Mutating an antibody Fv against a FlgM domain protein

The target was the anti-sigma-28 factor FlgM C-terminal domain-containing protein from Pseudomonadota.

Target sequence: MAQQMGSGEIADLVHQMEQSEDDPRRCYALVKQRISEFRQSGYAIPDDLVRMERALMVECMQASQGR

Starting Fv, with VH and VL each numbered sequentially: VH: EVQLVESGGGLVQPGGSLRLSCAASGFTFKNYGMNWVRQAPGKGLEWVSYIFKWGALMYYADSVKGRFTISRDNAKNSLYLQMNSLRAEDTAVYYCARVARKSGSGYYFDHWGQGTLVTVSS VL: DIQLTQSPSSLSASVGDRVTITCQASQDMNNPPNWYQQKPGKAPKLLIYDTNKLYTGVPSRFSGSGSGTDFTFTISSLQPEDIATYYCQQHDYFLGTTFGGGTKVEIK

All structures and binding outcomes described here were computed by a model, and none was measured.

The mutant VH Leu57→Ala/VH Arg101→Tyr/VL Phe94→Tyr showed a large loss of predicted affinity against the starting design. Originally, VH Leu57 had rested on the target's Val14 and Met52, and VL Phe94 on its Ala11, Val14 and Glu18. VH Arg101 had formed a salt bridge with target Asp22 and hydrogen bonds to the backbone of Glu18 and Gln19. Tyrosine cannot replace that charge, but the mutant could not be placed reliably, so the cause remained uncertain.

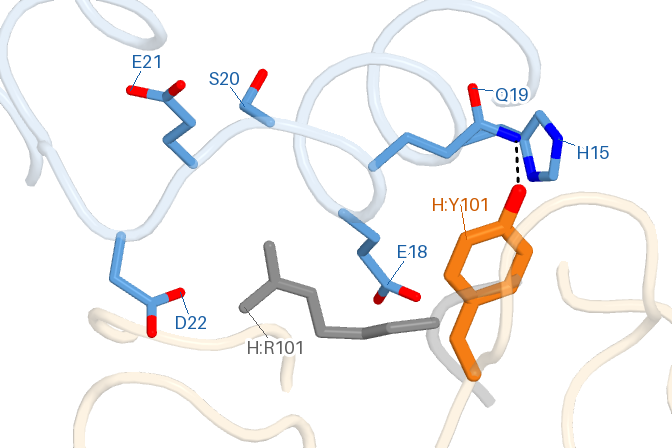
VH Arg101→Tyr near target Glu18, Gln19 and Asp22, with the old side chain gray, the new one orange and the target's residues blue. These views use one predicted model apiece and draw its polar contacts as dashes; a bond that most other predictions lack is treated as absent in the text.

VH Phe52→Pro/VH Lys53→Asn/VH Gly55→Pro greatly weakened predicted binding and left no dependable model of the complex. VH Phe52 had covered target Val14, Met17 and Glu18, VH Lys53 had hydrogen-bonded to the backbone of target Met17 and Glu21, and VH Gly55 had grazed target Ala55. Besides removing an aromatic ring, the two prolines may have distorted CDR-H2.

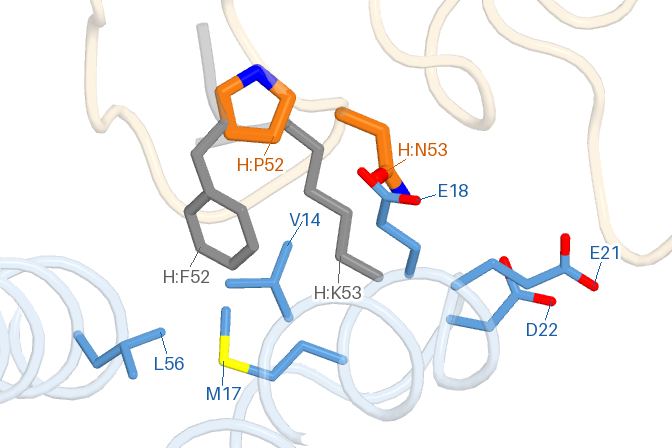
VH Phe52→Pro/VH Lys53→Asn beside target Val14, Met17, Glu18 and Glu21.

After VH Trp54→Tyr/VH Arg101→Ser/VL Asn31→Val/VL Phe94→Tyr, modelled affinity was about the same, and the starting design stayed. VH Tyr54 kept the tryptophan's contacts with target Pro24, Leu56 and Glu59, lost Cys27 and added a hydrogen bond to the Asp22 backbone. VH Ser101 lay against target Gln19 with no salt bridge, VL Tyr94 moved to target Ser7, and VL position 31 made no lasting contact either way. Gains and losses may have cancelled.

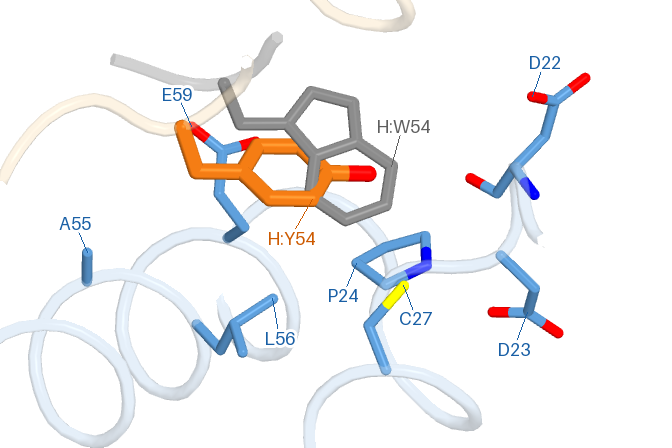
VH Trp54→Tyr among target Asp22, Pro24, Cys27, Leu56 and Glu59.

VH Ala56→Gly/VH Met58→Glu was predicted to be affinity-enhancing and became the best design so far. VH Ala56 had sat against target Ala55, whereas glycine only brushed Ala55 and Arg51. VH Glu58 also just reached target Arg51, where methionine had made no stable contact, and VL Phe94 picked up target Ile10. A more flexible loop or a negative charge near the arginine could have helped, though such light contacts explained little.

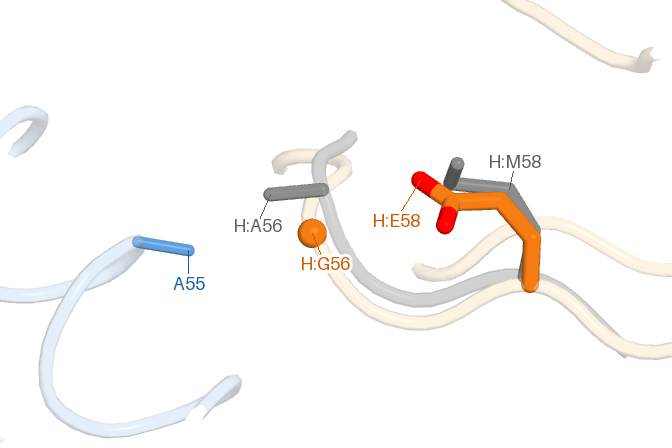
VH Ala56→Gly/VH Met58→Glu with target Ala55.

VH Tyr50→Phe/VH Trp54→Thr/VH Arg101→Tyr underperformed the best design so far by a wide margin in the predictions, with no trustworthy bound structure. It removed the VH Tyr50 hydroxyl that had bonded to target Glu18 and the charge that had paired with target Asp22. Threonine was also probably too small to span the target patch around Pro24, Cys27 and Leu56. Any of these could have mattered.

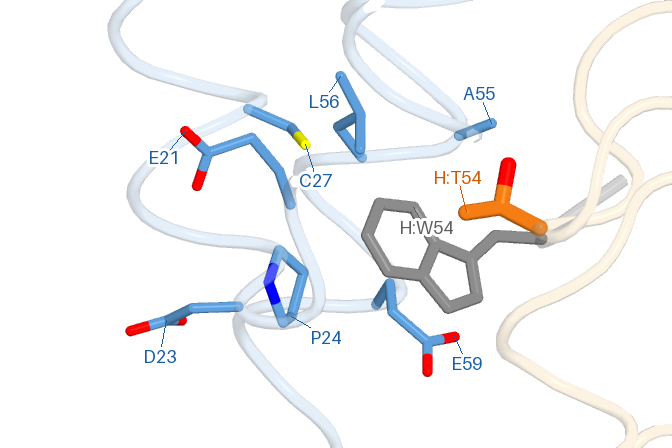
VH Trp54→Thr, laid onto the earlier design's pose, near target Pro24, Cys27, Leu56 and Glu59.

When VH Lys30→Gln/VH Phe52→Tyr/VH Arg101→Tyr/VL Tyr93→Asn was made, computed binding went down sharply, and no clear binding mode emerged. VH Lys30 had been near the like-charged target Arg67, so neutralizing it might have eased repulsion. However, the mutant also added a hydroxyl to the ring lying on target Val14 and Glu18, dropped the arginine paired with target Asp22, and removed a VL ring from target Ala11, Asp12 and His15.

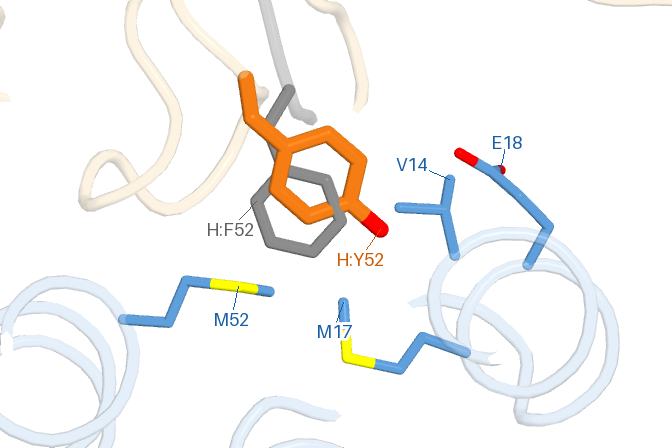
VH Phe52→Tyr beside target Val14, Met17, Glu18 and Met52.

The mutant VH Lys30→Arg/VH Gly33→Ser/VH Trp54→Tyr brought a gain in predicted affinity, and all three mutations were carried forward. VH Gly33 had bonded to target Glu18 through its backbone, while serine both hydrogen-bonded and nestled against it, as suits a small polar residue beside a carboxylate. VH Tyr54 still covered target Pro24, Cys27, Leu56 and Glu59, and VH Arg30 skimmed target Glu59 and Arg67. New hydrogen bonds joined the VH Gly56 backbone to target Arg51 and framework VH Asn74 to target Glu59, although VH Tyr50 and VH Lys53 lost some contact with target Glu18. No single mutation could be credited.

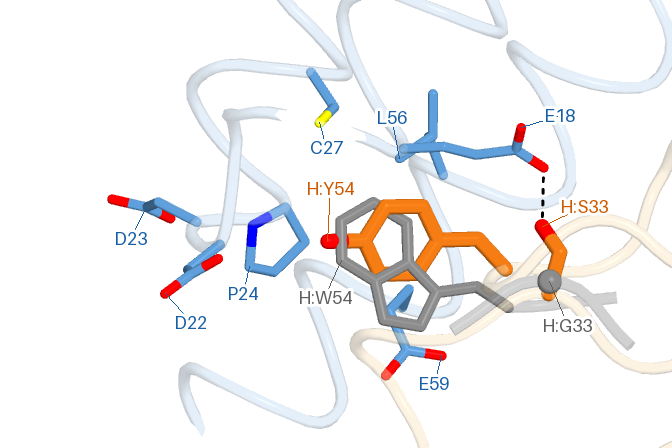
VH Gly33→Ser/VH Trp54→Tyr with target Glu18, Pro24, Cys27, Leu56 and Glu59.

VH Tyr59→Phe/VH Val99→Leu/VH Arg101→Lys had essentially no effect on predicted binding and was not kept. The Fv shifted on the target. VH Phe59, lacking the hydroxyl that had bonded to target Asp48, met target Met5 instead. VH Leu99 just reached target Glu18, and VH Lys101 held none of the arginine's contacts. New hydrogen bonds from VH Asn31 to target Asp22 and from VH Tyr107 to target Gln19 may have offset the losses.

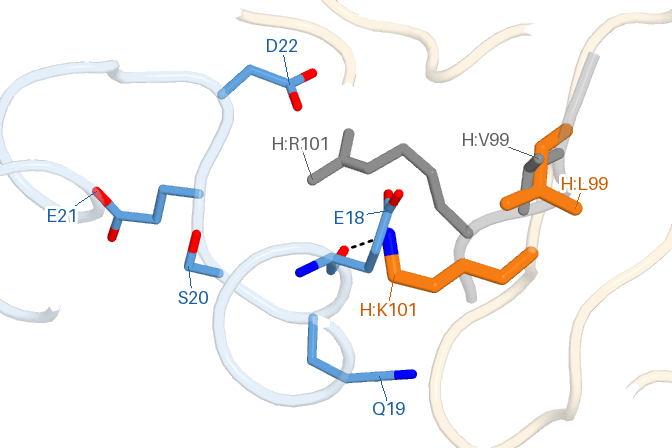
VH Val99→Leu/VH Arg101→Lys along the target stretch from Glu18 to Asp22.

After VH Ser33→Leu/VH Tyr50→Ala/VL Phe94→Tyr, expected affinity was far lower, and the complex could not be modelled with confidence. VH Ser33 and VH Tyr50 had both hydrogen-bonded to target Glu18, so their nonpolar replacements plausibly left that carboxylate short of partners. Any effect of changing VL Phe94, previously against target Ser7 and Ala11, could not be separated out.

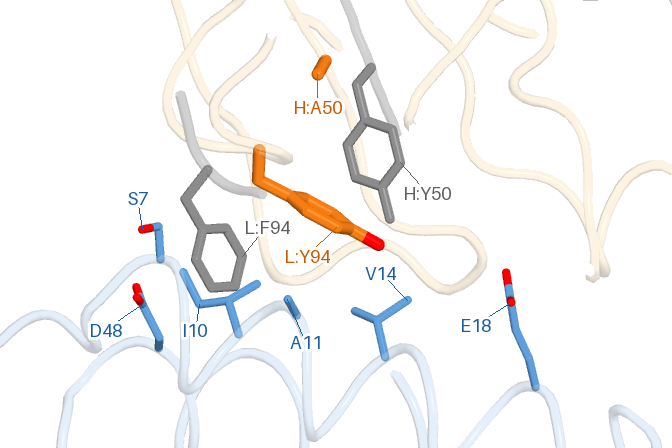
VH Tyr50→Ala/VL Phe94→Tyr near target Ser7, Ala11, Val14 and Glu18.

VH Gly56→Phe/VH Ala100→Glu/VL Tyr93→Phe came out as affinity-reducing in the model. VH Phe56 lay across target Met52, Ala55 and Leu56, but the backbone hydrogen bond to Arg51 disappeared. VL Phe93 lost the tyrosine's hydrogen bond to target His15 and settled on Ala11. VH Glu100 found no partner where alanine had grazed target Gln19. The added nonpolar contact, even with a new salt bridge from VH Arg30 to target Asp22, apparently did not repay the losses.

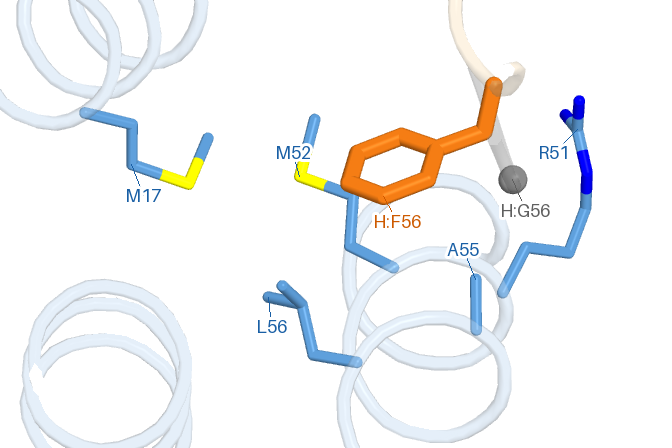
VH Gly56→Phe beside target Arg51, Met52, Ala55 and Leu56.

VH Ser103→Lys/VH Gly106→Arg roughly matched the best design so far in predicted binding and was left behind. VH Lys103 only brushed target Gln19 and Ser20, and VH Arg106 target His15, much as the smaller residues had. Although this part of the target is acidic, neither new charge formed a salt bridge, which may explain why little changed.

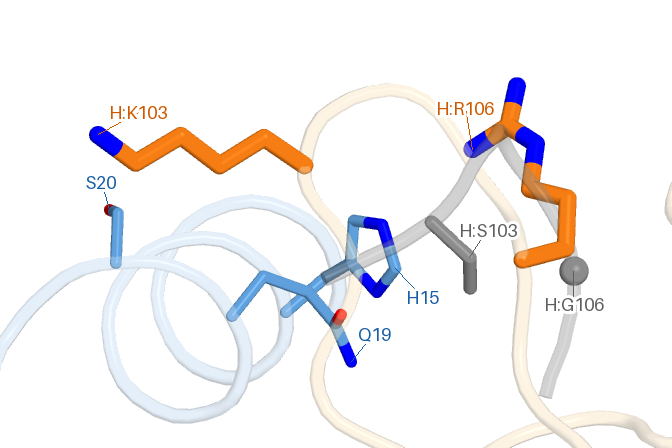
VH Ser103→Lys/VH Gly106→Arg near target His15, Gln19 and Ser20, with the old binder laid onto the new pose.

With VH Gly56→Ala/VH Arg101→Lys/VL Asn31→Gly in place, predicted binding went down. VH Ala56 kept the backbone hydrogen bond to target Arg51 and also leaned on that residue, VH Lys101 kept the salt bridge to target Asp22, and VL position 31 still had no steady partner. The hydrogen bonds from VH Arg101 and VH Lys53 to the target backbone at Glu18 and Glu21 were lost, possibly outweighing a new one from VH Asn31 to target Asp22.

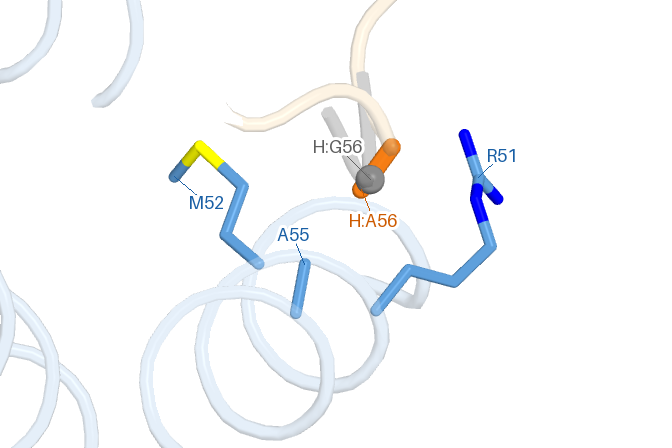
VH Gly56→Ala beside target Arg51, Met52 and Ala55.

The mutant VH Tyr54→Trp/VH Gly56→Ala, which restored two starting residues, showed a loss of computed affinity. Tryptophan covered the same target residues as tyrosine, and alanine touched target Ala55 while keeping the bond to Arg51. VH Asn74 lost its hydrogen bond to target Glu59, but other contacts formed, so the interface offered no clear explanation.

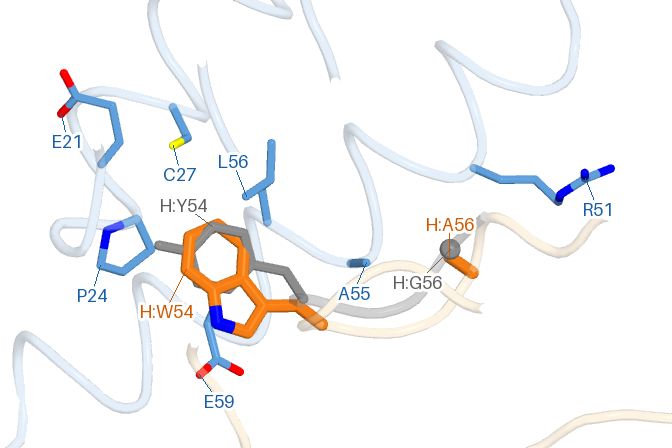
VH Tyr54→Trp/VH Gly56→Ala among target Pro24, Cys27, Arg51, Ala55 and Glu59.

VH Arg101→Thr/VL Phe94→Tyr weakened modelled binding. VL Tyr94 lay on target Ser7 and Ala11 just as phenylalanine had. VH Thr101, short and uncharged, lost both the salt bridge to target Asp22 and the bond to the Glu18 backbone, and VH Lys53 let go of target Glu21. Those losses were a plausible cause, although serine at VH position 101 had been tolerated alongside other mutations.

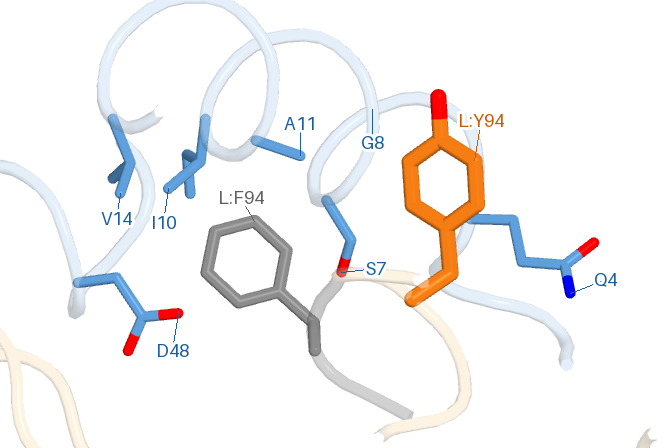
VL Phe94→Tyr near target Ser7, Gly8, Ile10 and Ala11.

After VH Leu57→Val/VH Tyr59→Phe/VH Val99→Leu/VH Arg101→Lys, predicted affinity was higher, and all four mutations were kept. VH Val57 held on to target Val14 and Met52 but no longer touched Asp48. VH Phe59 traded the hydrogen bond to target Asp48 for nonpolar contact with Ile10 and Val14. VH Leu99 grazed target Glu18, and VH Lys101 paired with target Asp22. The same set without VH Leu57→Val had been neutral, so valine made the difference in this combination, perhaps because its shorter side chain let the nearby phenylalanine settle against the target helix.

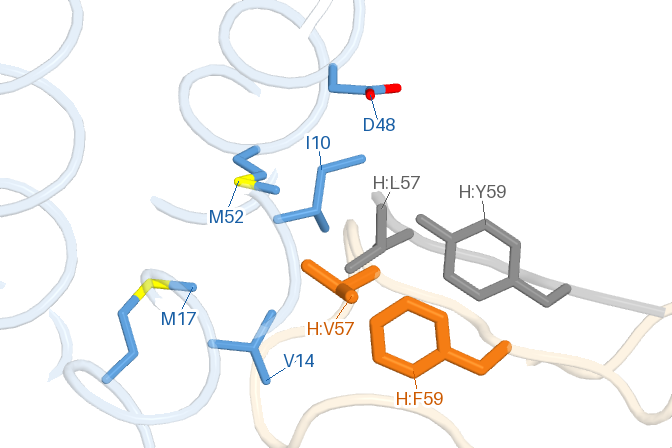
VH Leu57→Val/VH Tyr59→Phe with target Ile10, Val14, Asp48 and Met52.

That mutant was the best design overall, with a confidently modelled interface and far better predicted binding than the start.

Final sequence: VH: EVQLVESGGGLVQPGGSLRLSCAASGFTFRNYSMNWVRQAPGKGLEWVSYIFKYGGVEFYADSVKGRFTISRDNAKNSLYLQMNSLRAEDTAVYYCARLAKKSGSGYYFDHWGQGTLVTVSS VL: DIQLTQSPSSLSASVGDRVTITCQASQDMNNPPNWYQQKPGKAPKLLIYDTNKLYTGVPSRFSGSGSGTDFTFTISSLQPEDIATYYCQQHDYFLGTTFGGGTKVEIK

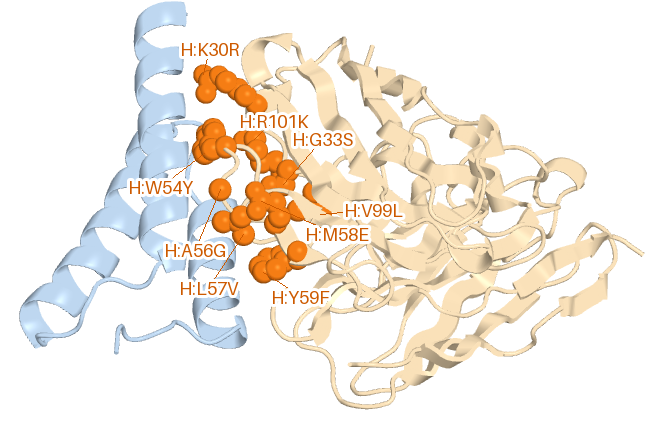
The whole final complex, with the target pale blue, the binder pale orange and the side chains that differ from the start as orange spheres.

Taken together, the predictions favored a binder that met target Glu18 with hydrogen-bond donors, here the hydroxyl-bearing VH Ser33, VH Tyr50 and VL Tyr93. Around that polar center they favored nonpolar side chains: VH Phe52 on target Met17, a compact VH Val57 on target Val14 and Met52, VH Phe59 on target Ile10 and Val14, and VL Phe94 on target Ala11. VH Tyr107 added hydrogen bonds to target His15 and Gln19. The target patch around Pro24, Cys27 and Leu56 suited an aromatic ring at VH position 54, best as tyrosine with glycine at VH position 56. Target Asp22 suited positive partners, here VH Lys53 and VH Lys101, though the charge at VH position 101 was not always needed.

The predictions disfavored mutants that put prolines in CDR-H2, stripped hydroxyls from around target Glu18, replaced VH Gly56 with something larger or put tyrosine at VH position 101, although each of those changes came with others. Extra positive charge at the edge of the interface brought no predicted benefit.